The starting design is a nanobody that lays framework and CDR side chains along a helix of its target, a polymerase nucleotidyl transferase domain-containing protein from Lachnospiraceae.

Target: MNEIVLNDEIIEKVKKETTEMVKAVMGKDLVKVVLYGSCARGNYTQDSDIDIALITDCDRLEVKKYNSRIAEISMKLAMKYFSIVNFVCLPYAEFNQKKSWYSYFRNIDSEGEVLYG

Starting nanobody: ELQLVESGGGLVQAGGSLTVSCAASGRTISYYDLAWSRQAPGKERELVAGILRDGITFYADTVKGRFTISRDNAKNTLYLQMNSLKPEDTAMYYCAAIVRRGLFPDDNFLYWGQGTQVTVSG

Predicted structure:
Amino acid sequence: MNEIVLNDEIIEKVKKETTEMVKAVMGKDLVKVVLYGSCARGNYTQDSDIDIALITDCDRLEVKKYNSRIAEISMKLAMKYFSIVNFVCLPYAEFNQKKSWYSYFRNIDSEGEVLYG
Amino acid sequence: ELQLVESGGGLVQAGGSLTVSCAASGRTISYYDLAWSRQAPGKERELVAGILRDGITFYADTVKGRFTISRDNAKNTLYLQMNSLKPEDTAMYYCAAIVRRGLFPDDNFLYWGQGTQVTVSG
Repeated sequence: MNEIVLNDEIIEKVKKETTEMVKAVMGKDLVKVVLYGSCARGNYTQDSDIDIALITDCDRLEVKKYNSRIAEISMKLAMKYFSIVNFVCLPYAEFNQKKSWYSYFRNIDSEGEVLYG
Repeated sequence: ELQLVESGGGLVQAGGSLTVSCAASGRTISYYDLAWSRQAPGKERELVAGILRDGITFYADTVKGRFTISRDNAKNTLYLQMNSLKPEDTAMYYCAAIVRRGLFPDDNFLYWGQGTQVTVSG
């Protein structure tokens, strides 16, 4: 088995393919895709996962209908690139309301790289 | 540490059926999302089928309706039943286990077997 380790080239491929796949799955419910965490800061290690926020135009209950499709996307990327992609779905209204005082959302907003939206 | 060993591969004629198995040891598979992937010569590895810890399954479009993923937690084994096999299904088949946010202190996020070859002739 060839060992593939996380690097800038893999991150760029994952960014592009993730964006294409989540847009196809979520359609109009998807407002924004944001890379955050160590990959966005540029201080990742070869063992880092890739953190992606999906900002949505539907509430927390409705977004759950995508859970299995999002898990499938994560698994496809893991099988292809040997890298774990973590998704979090955040309703747009909640994200915008809380990002001024909730540190987790503020970090996504301030350090994240917008991939779509 | 989780270890995965695939078996059951072989040569089969187009239209035939085959079951491949993935025996796990070291840890129970009940803590993992599990997958079968495959890689044909000169091609990238692709997801074939997955089964989440809660039992939800999904399949690549190219195998949907023909392949069935299942697991037996008591036997600590993952299965892939492959029916109506086609020459394009020829590949090395790999078992994989995925942990999101490590459940064990020294656990890896991704485990692989060494693969089992499936060759579909005709």

Numbering runs sequentially along each chain, not by an antibody scheme, and residues are the binder's unless marked as the target's. Ala35, Leu47 and Ile98 gather around target Met75 and Met79, while CDR2 covers the helix from target Ser68 to Met75. Arg45, Leu110 and Trp112 meet target Phe82 in the following loop.

All structures and changes in binding here are computed, not measured. Each candidate is made from and compared with the template, the best design so far.

What does tryptophan in place of Leu110, in CDR3, do?

Prediction: It is predicted to weaken binding greatly. Both side chains rest against target Phe82, so the larger ring finds no new partner. The contacts do not explain so large a loss.

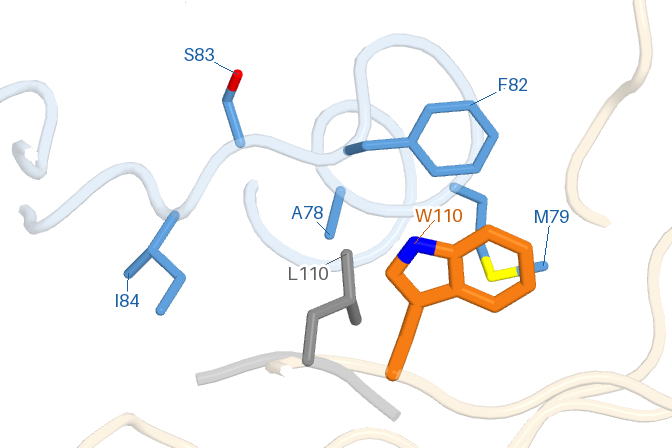
Tryptophan in place of Leu110 near target Phe82, with the old side chain gray, the new one orange and target residues blue. These views use one predicted model apiece and draw its polar contacts as dashes; only those that persist from model to model count as bonds in the text.

How does tyrosine in place of Phe58, in CDR2, fare?

Prediction: This candidate is far less likely to bind, by the model. Phenylalanine lies against target Glu72 and Met75, whereas with tyrosine the binder cannot be reliably placed. The site may have no room for the added hydroxyl.

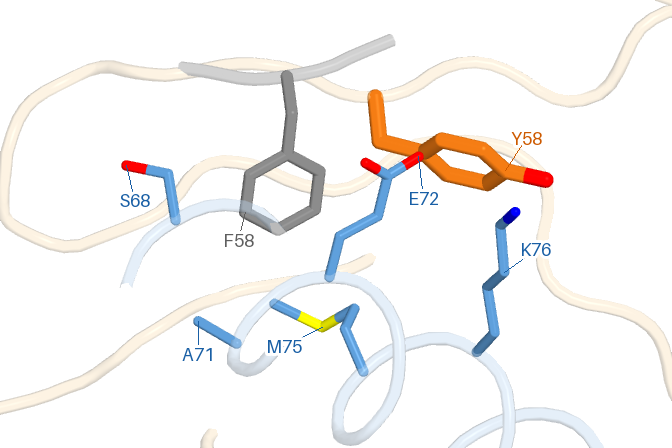
Tyrosine in place of Phe58, with target Glu72 and Met75.

What follows from arginine in place of Phe104, in CDR3?

Prediction: The mutation is predicted to improve binding and joins the template. Neither residue touches the target steadily, so the benefit is probably indirect. Nearby, Asn108 gains a hydrogen bond to target Asn86, and Leu110 reaches target Ile84.

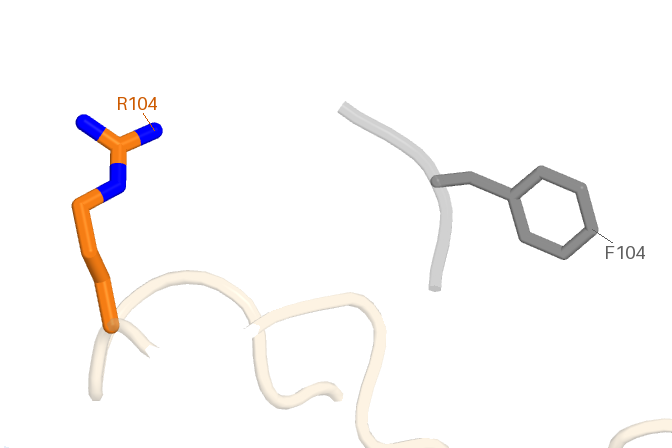
Arginine in place of Phe104, overlaid, with no target residue close enough to draw.

Does valine in place of Ile56, in CDR2, matter?

Prediction: Computed binding is essentially unchanged, and the template keeps isoleucine. The shorter valine only grazes target Ser68, and Pro105 loses contact with target Asp49, suggesting that neither contact contributes much.

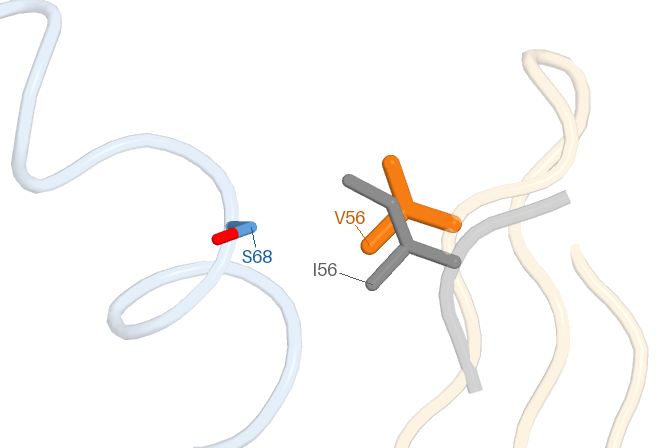
Valine in place of Ile56, with target Ser68.

What happens with aspartate in place of Asn108, in CDR3?

Prediction: It is computed to be unfavorable. Asparagine hydrogen-bonds to target Asp49 and Asn86 and touches target Ile84. Aspartate holds none of these, and Pro105 also leaves target Asp49. Trading a hydrogen-bond donor for a negative charge probably suits this acidic neighborhood poorly.

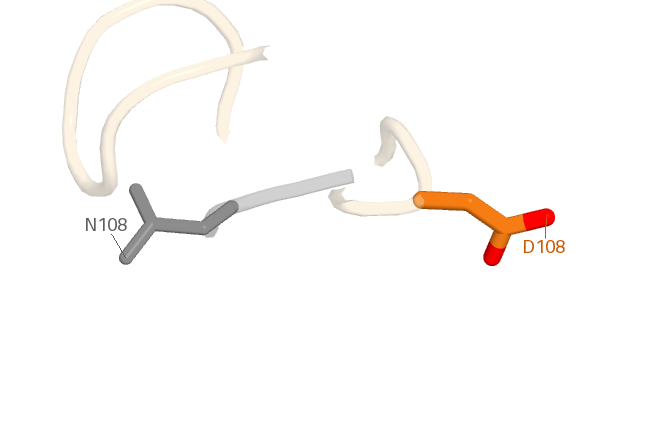
Aspartate in place of Asn108, overlaid, with no target residue near enough to show.

How do methionine in place of Asp33, in CDR1, and leucine in place of Ile98, in CDR3, act together?

Prediction: They are predicted to strengthen binding, and both are carried forward. Met33 settles against target Met75, which aspartate only brushed. Leu98 spans target Met75, Ala78 and Met79, where the template's isoleucine met only the first.

The binder shifts: Ile56 reaches target Asn67, Thr57 makes a backbone hydrogen bond to target Ser68, and Asp61 forms a salt bridge with target Arg69. Ala35 and Ser37 leave target Met79, and Glu44 loses its bridge to target Lys80. Better nonpolar cover of the helix is a plausible cause, though neither mutation can be credited alone.

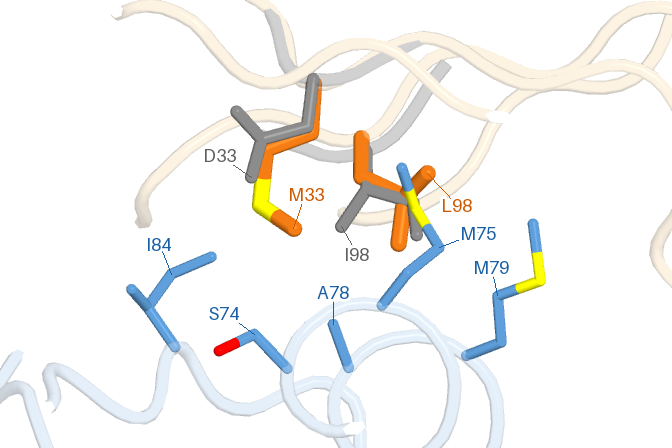
Methionine in place of Asp33 and leucine in place of Ile98, overlaid, with target Met75, Ala78 and Met79.

What is the effect of serine in place of Arg100, in CDR3?

Prediction: The result is a much poorer predicted binder. Arginine forms a salt bridge with target Asp49, while the short, neutral serine makes no lasting contact. Hydrogen bonds from Arg101 to target Phe82 and from Phe109 to target Glu3 also vanish, so the bridge may steady the whole loop.

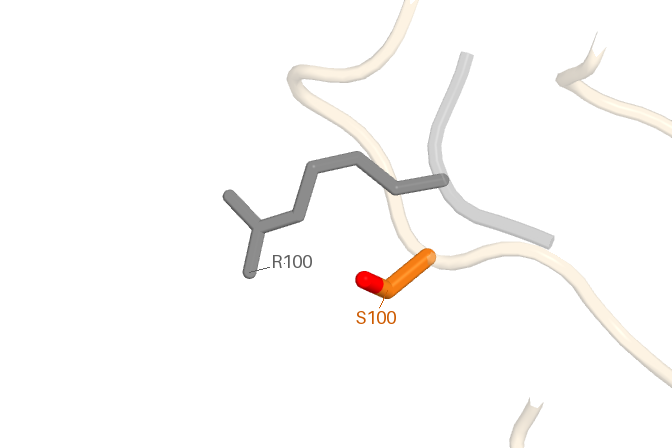
Serine in place of Arg100, overlaid, with no target residue within drawing range.

What comes of isoleucine in place of Met33 with threonine in place of Phe109, in CDR3?

Prediction: The pair is predicted to impair binding severely. Ile33 still meets target Met75. Phe109 contacts target Glu3, Ala78, Phe82, Ser83 and Ile84, but threonine merely skims target Phe82. Leu98 trades target Met79 for Ile84, and the Asp61 salt bridge and Arg101 hydrogen bond disappear. Losing the ring looks the likelier cause, although the effects are not separated.

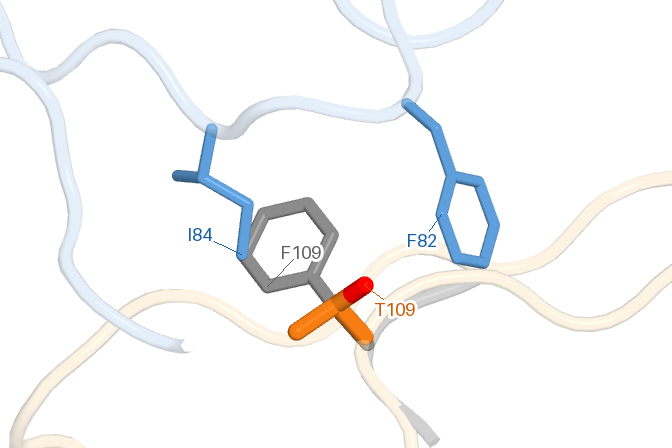
Threonine in place of Phe109, overlaid, with target Phe82 and Ile84.

How does the design respond to methionine in place of Leu52, in CDR2?

Prediction: It becomes a better predicted binder and the new template. Both residues sit against target Ala71, and Leu110 gains a backbone hydrogen bond to target Glu3. Flexible methionine may fit the helix more easily, but its own contacts show no clear reason.

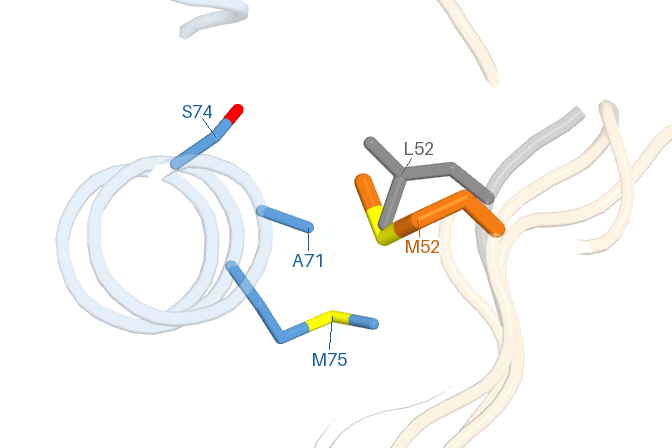
Methionine in place of Leu52, with target Ala71, Ser74 and Met75.

What about isoleucine in place of Leu98 with glutamate in place of Arg100?

Prediction: This candidate is less likely to bind, by the model. Position 98 keeps its helix partners. Glutamate touches target Ile84 as arginine does, but cannot pair with target Asp49, which may explain the decline. Asn108 and Leu110 also lose hold of target Glu3.

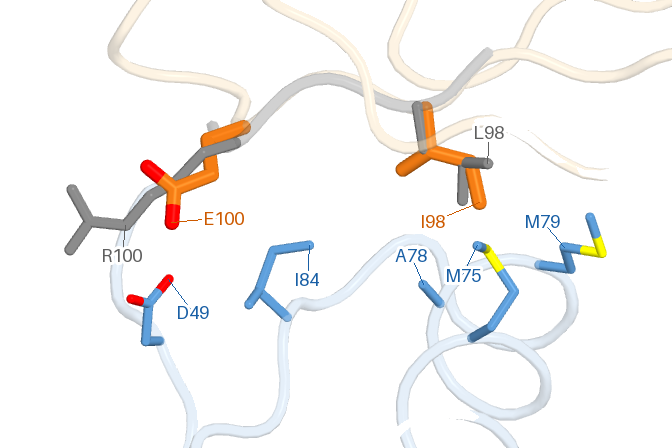
Isoleucine in place of Leu98 and glutamate in place of Arg100, with target Asp49, Met75 and Ile84.

What do methionine in place of Gly50, in CDR2, and valine in place of Phe109 do?

Prediction: Together they are computed to be highly unfavorable, leaving no dependable binding arrangement. Gly50 just reaches target Met75, so a long side chain might crowd the helix, while valine probably cannot fill the ring's space by target Phe82. Either could be responsible.

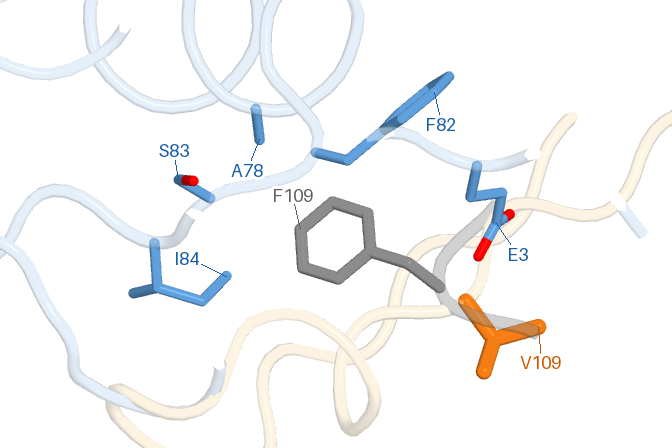
Valine in place of Phe109, laid onto the template's pose, with target Glu3, Phe82 and Ile84.

How does histidine in place of Ile56 fare alongside lysine in place of Leu110?

Prediction: Binding is predicted to weaken sharply, and the binder's position becomes uncertain. In the template, Ile56 touches target Asn67, and Leu110 lies against target Phe82 while its backbone bonds to target Glu3. More polar side chains may spoil this packing, but their shares are unknown.

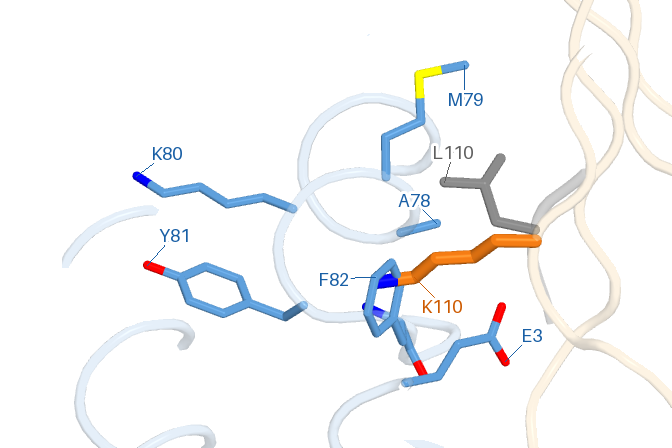
Lysine in place of Leu110, laid onto the template's pose, with target Glu3 and Phe82.

What does arginine in place of Phe58 bring?

Prediction: By the model, binding is far less likely, and no trustworthy complex emerges. The ring now covers target Ser68, Ala71, Glu72 and Met75. Although arginine could in principle pair with the glutamate, this result and the tyrosine one suggest a snug site suited to a plain nonpolar ring.

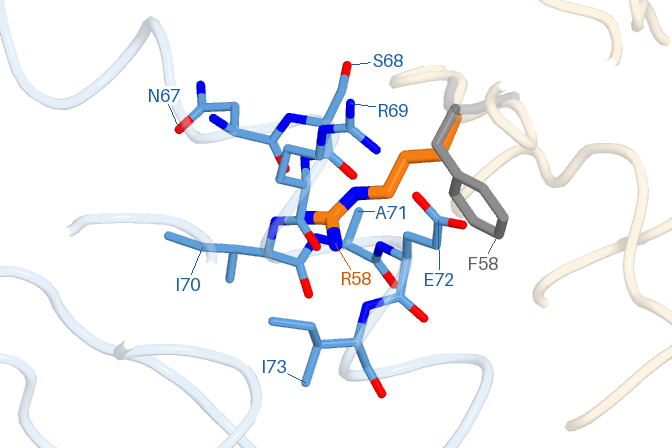
Arginine in place of Phe58, laid onto the template's pose, with target Ser68, Ala71 and Glu72.

What results from aspartate in place of Asn108 with leucine in place of Phe109?

Prediction: The combination is predicted to impair binding. Leucine retains target Phe82 and Ile84 but not Ala78 or Ser83, and positions 108 to 110 all lose their links to target Glu3. Aspartate was unfavorable alone on an earlier template, so leucine's own cost is unclear.

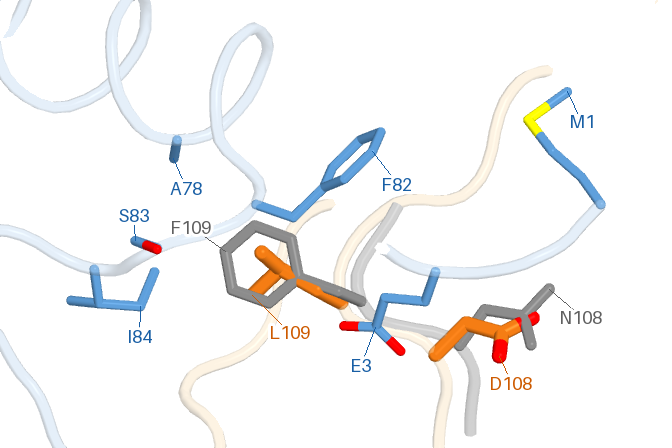
Aspartate in place of Asn108 and leucine in place of Phe109, with target Glu3, Phe82 and Ile84.

How does tryptophan in place of Ala35, in CDR1, turn out?

Prediction: It gives a far poorer predicted binder. Tryptophan keeps alanine's contact with target Met75 and adds target Ala78, but the binder moves. Met33, Met52 and Leu98 find new partners, while Leu98 leaves target Met75 and Phe58 leaves target Ser68. The bulk seems to displace well-fitted neighbors.

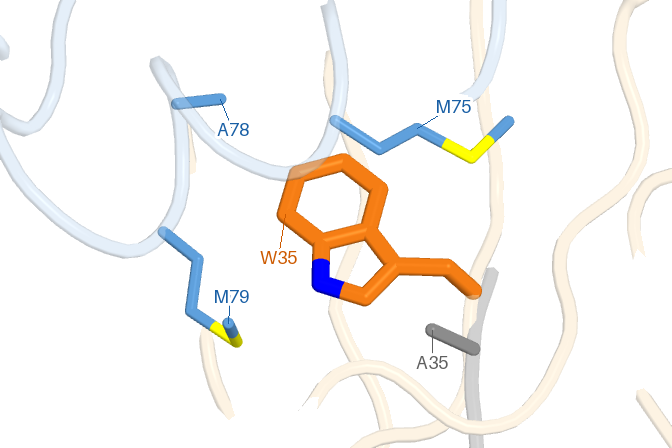
Tryptophan in place of Ala35, with target Met75, Ala78 and Met79.

What changes with arginine in place of Phe109?

Prediction: The mutation is computed to be strongly unfavorable. Arginine hydrogen-bonds to the backbone of target Phe82 but gives up the ring's packing, and positions 108 to 110 release target Glu3. A polar bond apparently cannot replace that broad nonpolar fit.

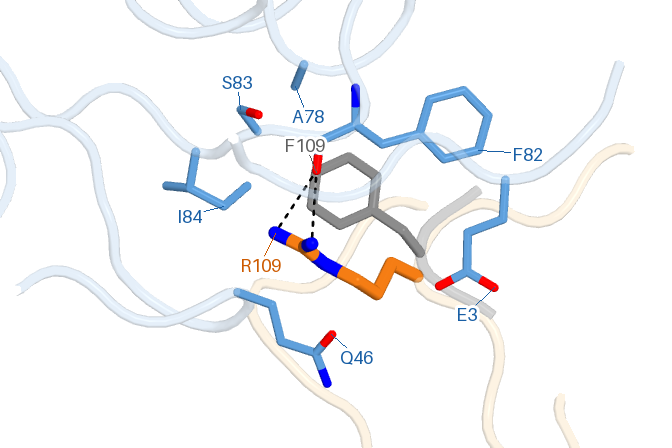
Arginine in place of Phe109, with target Glu3, Ala78, Phe82 and Ile84.

Where does aspartate in place of both Arg100 and Asn108 lead?

Prediction: It is predicted to weaken binding greatly. Asp100 puts a negative charge beside target Asp49, replacing the salt bridge, and Asp108 puts another beside target Glu3, which asparagine touched. Met33's packing, Asp61's bridge and Phe109's backbone bond are lost too. Charge repulsion is a likely explanation.

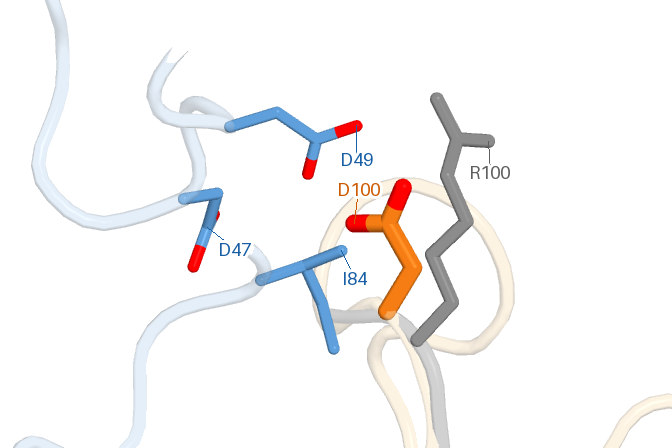
Aspartate in place of Arg100, with target Asp47, Asp49 and Ile84.

The best design overall carries Met33, Met52, Leu98 and Arg104, and is a far better predicted binder than the start.

Its sequence: ELQLVESGGGLVQAGGSLTVSCAASGRTISYYMLAWSRQAPGKERELVAGIMRDGITFYADTVKGRFTISRDNAKNTLYLQMNSLKPEDTAMYYCAALVRRGLRPDDNFLYWGQGTQVTVSG

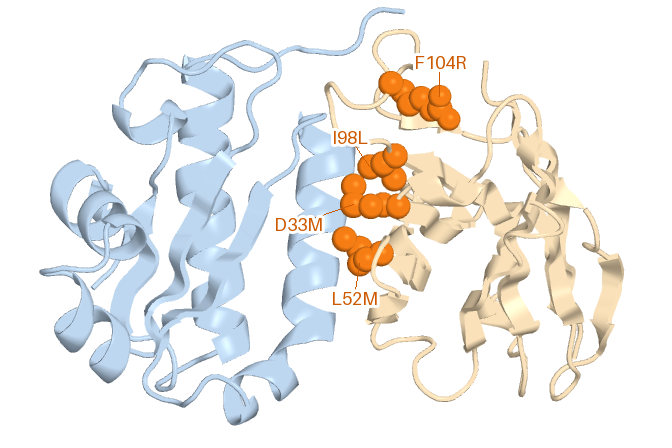
The final complex, with the target pale blue, the binder pale orange and side chains that differ from the start as orange spheres.

The predictions favor a fitted nonpolar surface over the target helix from Ala71 to Met79. Met33, Leu47, Met52 and Leu98 supply it, along with phenylalanine at 58 and a small residue at 35. At its edge, Thr57 hydrogen-bonds to target Ser68 and Asp61 pairs with target Arg69.

In CDR3, they favor phenylalanine at 109 and leucine at 110 against the target loop around Phe82, with their backbones bonded to target Glu3. They also favor arginine at 100 for target Asp49, neutral asparagine at 108, and arginine at 104 despite its lack of steady contact. They argue against acidic residues at 100 or 108, tryptophan at 35 or 110, and polar or charged replacements for the rings at 58 and 109.